# Side-chain substitutions in a minibinder against GreA

The target was GreA, a bacterial transcription elongation factor, here from Clostridiaceae. The site spanned short helices, strands and loops, mixing nonpolar side chains with acidic ones.

Target sequence: MKNTILTPSGVAKLEEELELRTGEKRKEITAAIKEAKGHGDLSENAEYDAAKDDEATNNDRVIKIQELLRSCTVVEDYSNDEHLGLGGEADIKFLDTDDIEKVCLVSTVETDPELMNISIESPLGMAIYKKSLGDKCIVLAPEGNYEVTIEKIY

Starting binder, 69 residues: SMEERFREYLIEKFKKAGMDPEETERKLEELIRKGGSKDFFRLIIAIDYFDPEELLEFFERLVRRYENQ

Predicted complex (target, then binder):
Amino acid sequence: MKNTILTPSGVAKLEEELELRTGEKRKEITAAIKEAKGHGDLSENAEYDAAKDDEATNNDRVIKIQELLRSCTVVEDYSNDEHLGLGGEADIKFLDTDDIEKVCLVSTVETDPELMNISIESPLGMAIYKKSLGDKCIVLAPEGNYEVTIEKIY
Amino acid sequence: SMEERFREYLIEKFKKAGMDPEETERKLEELIRKGGSKDFFRLIIAIDYFDPEELLEFFERLVRRYENQ
């Protein structure tokens, strides 16, 4: 099985989520199950069924987080003003359109398309990872190849 | 063009997720017109990250931001 790549901040985020899900969230779910039982016959209790589904979902996520933390490889690979690395922000120019967009290069677990946080394992991420200012990079994407340049590294 | 290839890719993916191609095209045109290049590139990033149903949900969330404009 492939080991998940995490940064120290990615580990911290997963550990924080784990603490929430085994603490406050579990207490809330347990209280919801208890309240639903107090409302009567469990055979026709939609509140009980929903609370049990929440419990199962929460437990599944806890197991997944524990597996990720157990099997991950933690990488500290910092960006600098000459090379784009993990956690680095850069202005990327899309050569077909001349558009420039700011992205942040992160681990897969930290990916967030809304925030323009891209994984080093994604097609775009692999193309720009460890590249330097001004480098022309070819992105080998399943939806079609395209070219970018690194216009600025922060 | 890069935009045309990505448009065709999204239409095919969303068709498999249950959205009519004409609806996808209309919503995508509106998204690009109002959200500009940034929302287009959010979709490019999302293609490589989400499965088709998640991608559709993300797309619809982006589109909803502009429905009252």

Structures and binding outcomes alike came from computation, and nothing was measured. Each candidate was built on and compared with the parent sequence, the best design up to that point, which changed only where stated.

## F50I

Binder Phe50, in a loop, rested on target Pro113. F50I was predicted to make the binder less sticky. Isoleucine only grazed the proline, and binder Ile45 and Tyr49 also lost touch with it. A flat aromatic face probably suited the proline ring better.

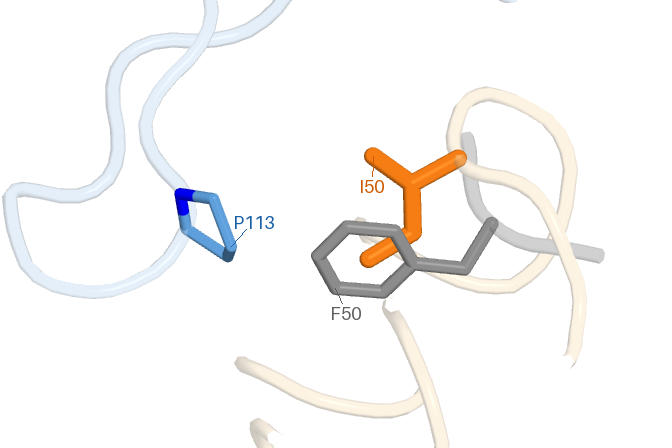
F50I near target Pro113, with the old side chain gray, the new one orange and target residues blue. Dashes in these pictures mark polar contacts in a single prediction; the text follows the consensus of the predictions, so the two can differ.

## F6N

Binder Phe6, in helix 1, packed against target Glu143 and Tyr146. The predicted outcome of F6N was a large loss of binding. No reliable complex emerged; asparagine may have been too short and polar to replace that packing.

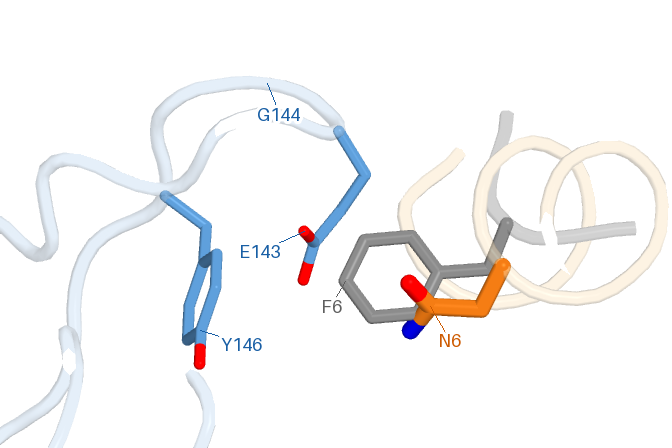
F6N beside target Glu143, Gly144 and Tyr146.

## R42L

Binder Arg42, in helix 3, lay against target Glu114 and Met116 and hydrogen-bonded to the Glu114 backbone. The modelled R42L variant seemed a much weaker binder. Its placement was uncertain, but leucine offers neither that hydrogen bond nor a positive charge, which plausibly mattered.

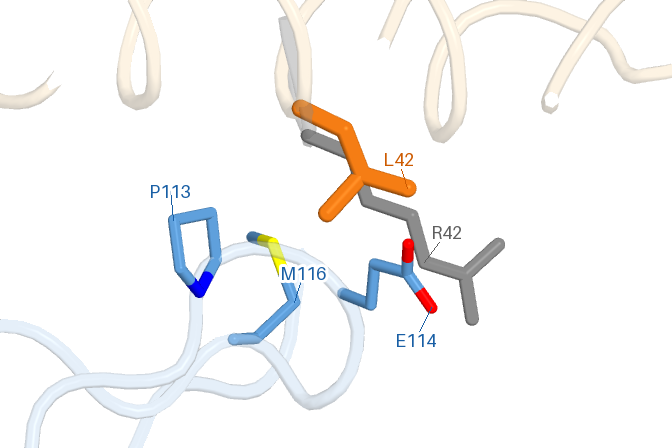
R42L with target Pro113, Glu114 and Met116.

## R5G + I44W

Binder Arg5 hydrogen-bonded to the backbone of target Asn145, while binder Ile44 just brushed target Glu143 and Tyr146. Together, R5G + I44W reduced predicted stickiness sharply and left no trustworthy pose. Glycine could have loosened helix 1, or tryptophan crowded the interface.

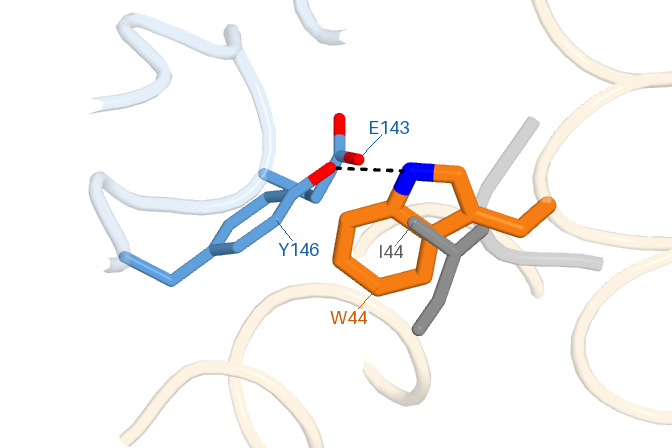
I44W near target Glu143 and Tyr146.

## M2E + Y49F

Binder Met2 touched target Phe94, Asp96 and Tyr146; binder Tyr49 touched target Thr111 and Pro113. The computed outcome of M2E + Y49F was a severe loss of binding, without a dependable pose. Repulsion from target Asp96 was plausible, though the missing hydroxyl could also have contributed.

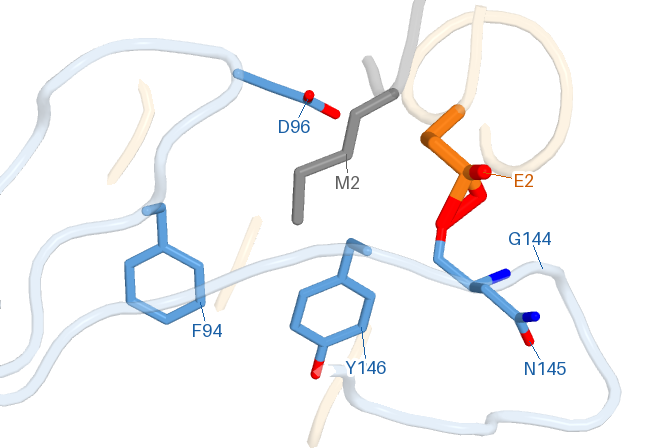
M2E among target Phe94, Asp96 and Tyr146.

## K38A + F41E

In helix 3, binder Lys38 met target Glu101 through packing and a backbone hydrogen bond, and binder Phe41 covered target Phe94, Asp99 and Glu101. Modelled with the target, K38A + F41E appeared far weaker and could not be placed reliably. Removing a positive charge and adding a negative one probably suited this acidic patch poorly.

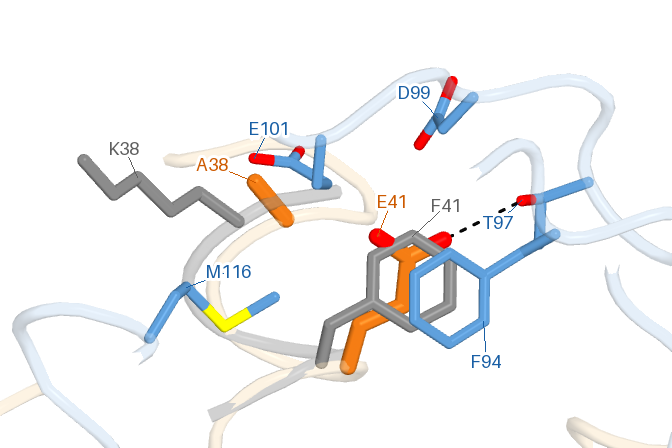
F41E and K38A facing target Phe94, Asp99 and Glu101.

## F6R + D48H

Binder Phe6 lay on target Glu143 and Tyr146, while binder Asp48 touched target Pro123, close to the like-charged Glu143. F6R + D48H left predicted stickiness about the same. Arg6 formed a salt bridge with target Asp96, and His48 packed on target Pro123 and Pro142. Binder Arg5 lost its hydrogen bond, so gains and losses may have cancelled.

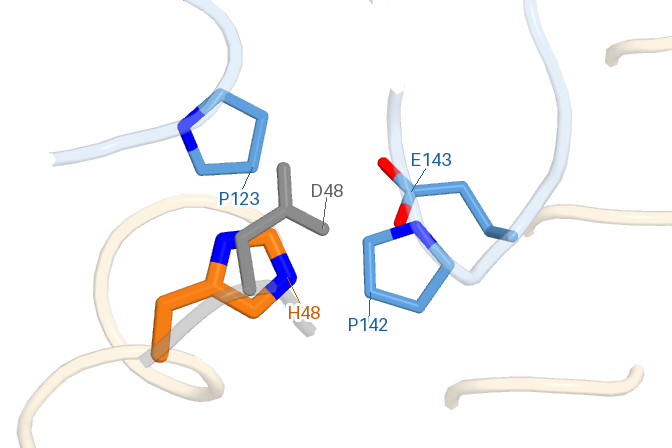
D48H beside target Pro123, Pro142 and Glu143.

## K38F

Binder Lys38 lay along target Glu101. The expected outcome of K38F was a loss of binding. The pose was unresolved, but this single change suggested that the acidic neighbor preferred a positive side chain to a nonpolar ring.

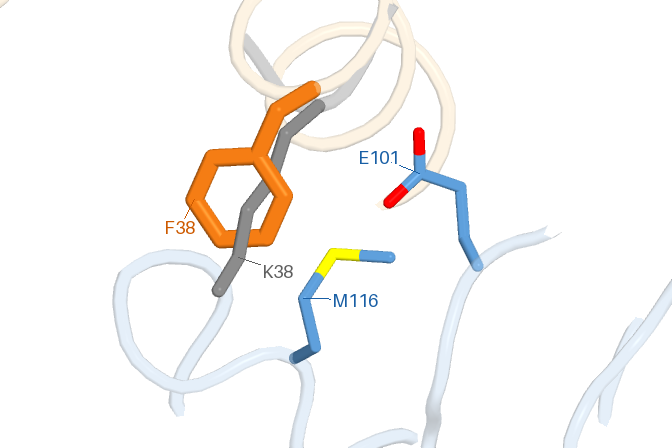
K38F near target Glu101 and Met116.

## L62E

Binder Leu62, in helix 4, made only glancing contact with target Glu114. The L62E variant seemed a weaker binder in the model. The new carboxylate sat near Glu114, whose salt bridge with binder Arg65 disappeared. Charge repulsion was the likely cause, even from this peripheral position.

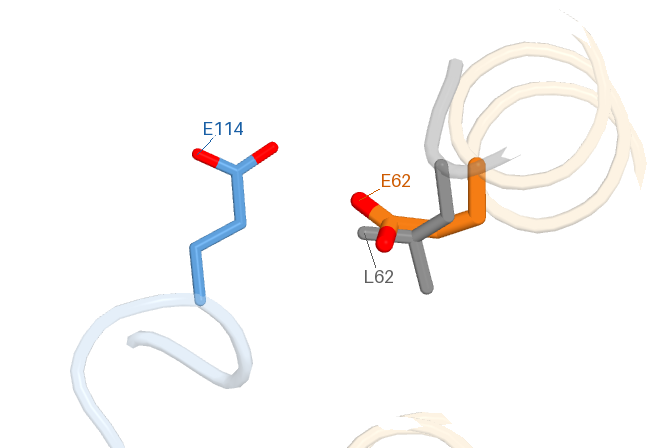
L62E next to target Glu114.

## M2Y + F58M + L62K

Binder Met2 contacted target Phe94, Asp96 and Tyr146. In helix 4, binder Phe58 packed against target Pro113 and Glu114, and binder Leu62 skimmed the latter. M2Y + F58M + L62K rendered the binder less sticky in the prediction. With three changes and no credible pose, the cause remained open.

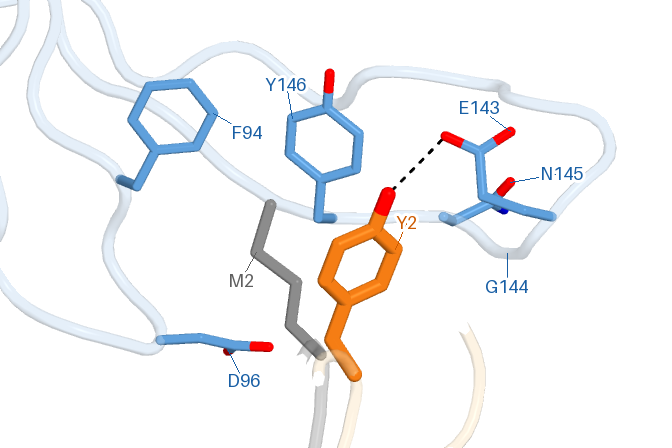
M2Y near target Phe94, Asp96 and Tyr146.

## F41Y + A46K + R65W

Binder Phe41 covered target Phe94, Asp99 and Glu101, binder Ala46 touched target Pro113, and binder Arg65 paired with target Glu114. The predicted outcome of F41Y + A46K + R65W was a large loss of binding, with no settled pose. Lysine may have crowded the proline, and tryptophan could not preserve the salt bridge.

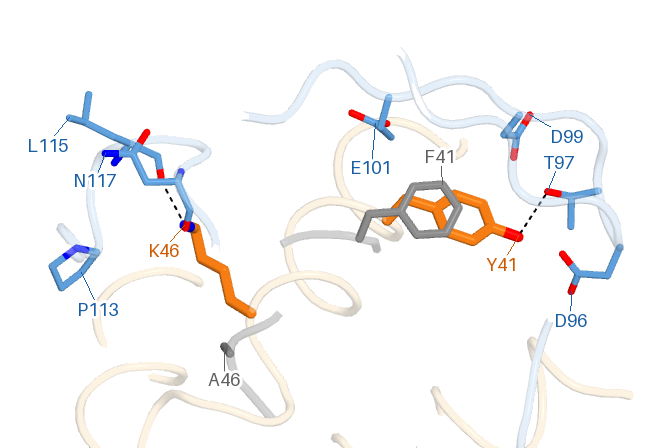
F41Y and A46K with target Asp99, Glu101 and Pro113.

## F41Y

Here only binder Phe41 changed, over target Phe94, Asp99 and Glu101. The modelled F41Y variant seemed a stronger binder and became the parent sequence. Tyrosine kept the packing and added hydrogen bonds to target Thr97 and Asp99, probably explaining the gain. This pointed to A46K, R65W or both as the preceding candidate's problem.

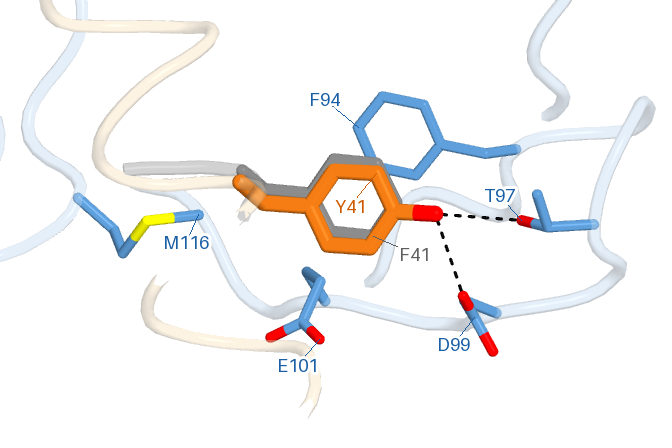
F41Y with target Phe94, Thr97, Asp99 and Glu101.

## R5E + Y49R

Binder Arg5 touched target Gly144 and bonded to the Asn145 backbone; binder Tyr49 lay on target Thr111 and Pro113. R5E + Y49R was predicted to make the binder far less sticky, and no convincing complex formed. Either an added acid near an acidic loop or the lost ring could have been responsible.

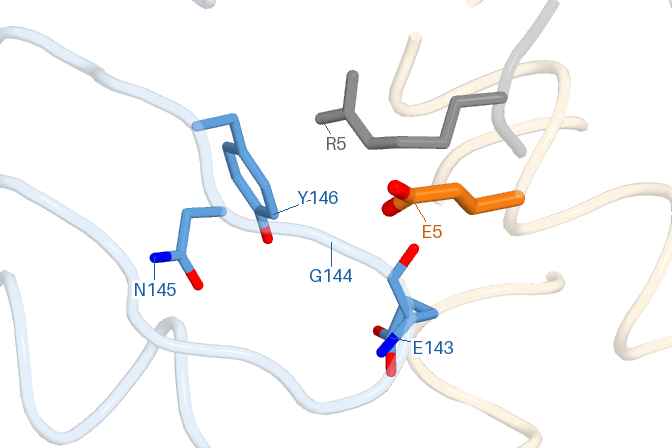
R5E beside target Glu143, Gly144 and Asn145.

## K38R + F50Y

Binder Lys38 packed on target Glu101, and binder Phe50 on target Pro113. The computed outcome of K38R + F50Y was a gain in binding, and both were carried forward. Arg38 formed a salt bridge with target Glu101, touched target Met116 and hydrogen-bonded to the backbone of target Lys102. Tyr50 kept the proline contact. The new contacts hinted at arginine, but neither substitution was tested alone.

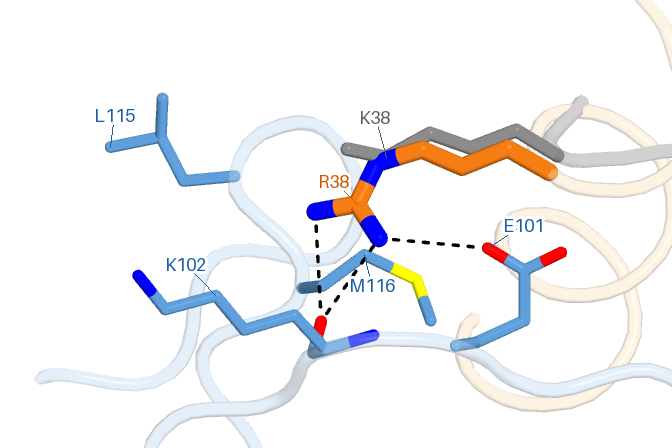
K38R with target Glu101, Lys102 and Met116.

## M2F + F6N + I47T

Binder Met2 lay against target Phe94, Asp96 and Tyr146, binder Phe6 against target Glu143 and Tyr146, and binder Ile47 against Glu143. The modelled M2F + F6N + I47T variant seemed a weaker binder. Phe2 missed target Phe94, Asn6 scarcely reached Glu143, and Thr47 made no stable contact. Thinner packing probably outweighed new contacts elsewhere, consistent with F6N alone.

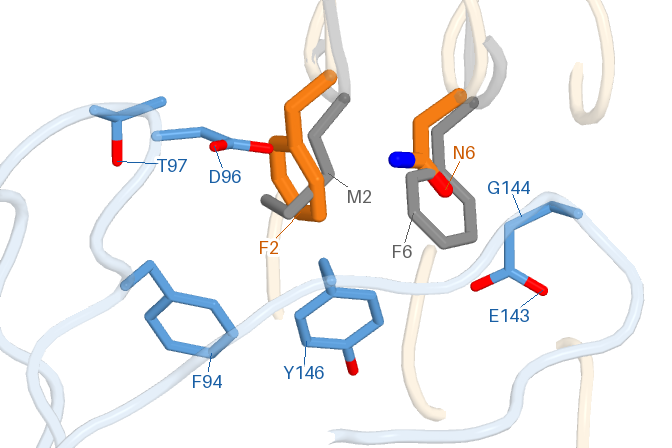
M2F and F6N near target Phe94, Asp96, Glu143 and Tyr146.

## D48H

Binder Asp48 still touched target Pro123, near the acidic Glu143. D48H made the binder no more or less sticky in the prediction, and was not kept. Histidine added packing on target Pro142 and a hydrogen bond to Glu143; the contacts did not explain why this brought no benefit.

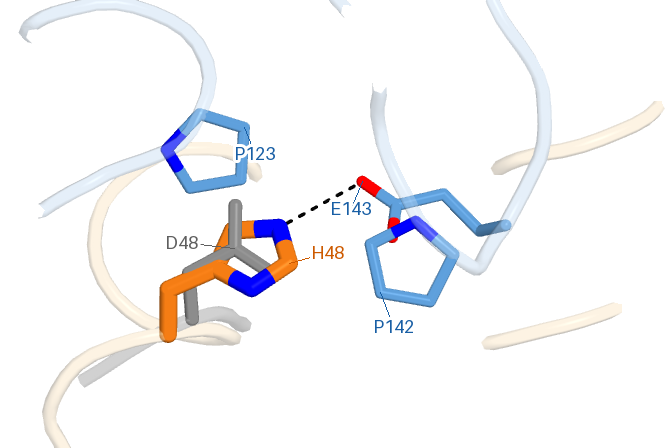
D48H with target Pro123, Pro142 and Glu143.

## F6I + I45L + Y50F

Binder Phe6 touched target Glu143 and Tyr146, binder Ile45 sat on target Pro113, Met116 and Ile118, and binder Tyr50 shared Pro113. The predicted outcome of F6I + I45L + Y50F was no real change in binding. Ile6 retained only Glu143, Leu45 traded Pro113 for target Leu124, and Phe50 held its contact. Binder Arg5 gained a salt bridge with target Asp96, perhaps offsetting lost packing.

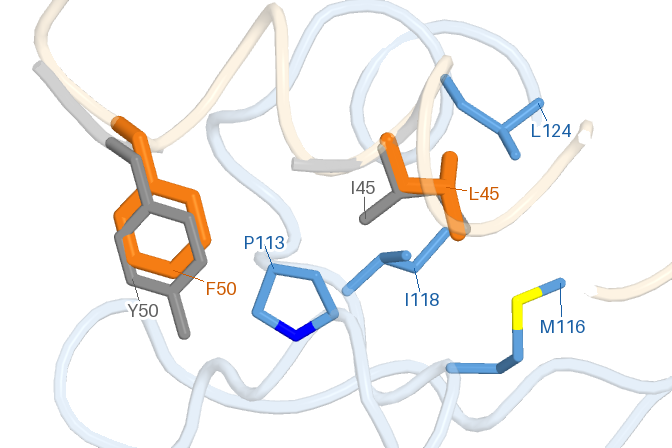
I45L and Y50F among target Pro113, Met116, Ile118 and Leu124.

## F6R + I47A + D48H

Binder Phe6, Ile47 and Asp48 all lay near target Glu143, with Phe6 also on target Tyr146 and Asp48 on target Pro123. Modelled in complex, F6R + I47A + D48H appeared a much stronger binder and became the parent sequence. Arg6 paired with target Asp96, His48 packed on target Pro123 and Pro142 and hydrogen-bonded to Glu143, and Ala47 made no lasting contact. Binder Met2 and Tyr9 gained contacts with the target's Pro142–Gly144 loop.

Since D48H had been neutral, alone or with F6R on an earlier parent, the smaller residue at 47 may have let that loop settle. No variant isolated I47A, however.

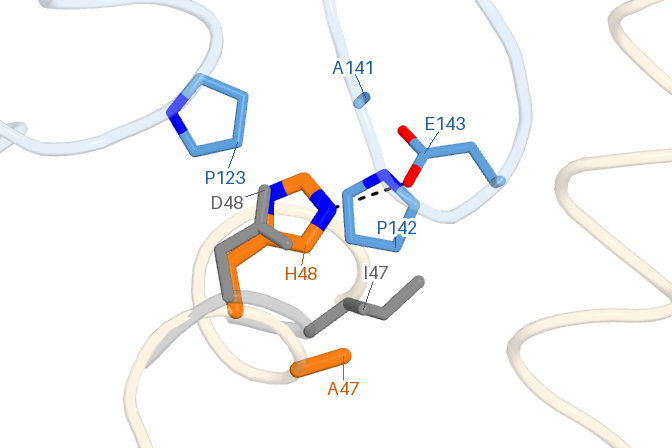
D48H and I47A beside target Pro123, Ala141, Pro142 and Glu143.

## What the target asked of a binder

The best design carried F6R + K38R + F41Y + I47A + D48H + F50Y. Its interface was modelled with confidence, and its predicted binding far exceeded that of the starting binder.

Final sequence: SMEERRREYLIEKFKKAGMDPEETERKLEELIRKGGSRDFYRLIIAAHYYDPEELLEFFERLVRRYENQ

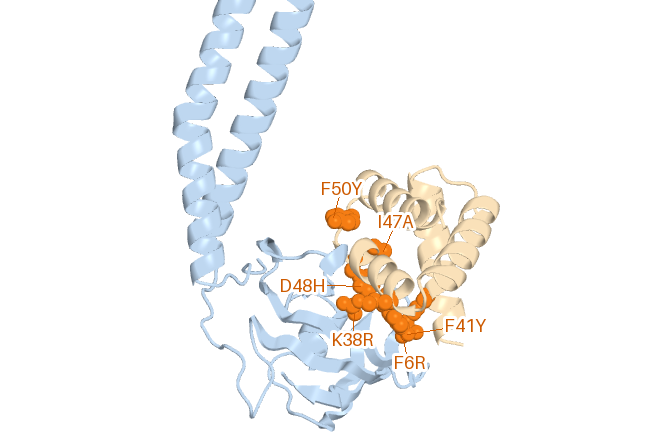
The final complex, with the target pale blue, the binder pale orange and substituted side chains as orange spheres.

The predictions favored positive side chains facing the target's acids: binder Arg38 at Glu101, Arg6 at Asp96, and Arg42, Arg61 and Arg65 around Glu114. Binder position 41 did best with tyrosine, which could both pack and hydrogen-bond.

Around target Pro113 and Met116, they favored a nonpolar cluster, with isoleucine or leucine at binder position 45 and an aromatic ring at 50, alongside the retained Ala46, Tyr49 and Phe58. Near the target's Pro142–Glu143 loop, binder Ala47 and His48 were favored in combination with Arg6, while Met2 supplied further packing.

The predictions argued against binder Asn6, Phe38, Leu42, Ile50 and Glu62. More broadly, every candidate that added an acid to the binder was predicted to bind this acidic site less well, although only L62E tested that in isolation.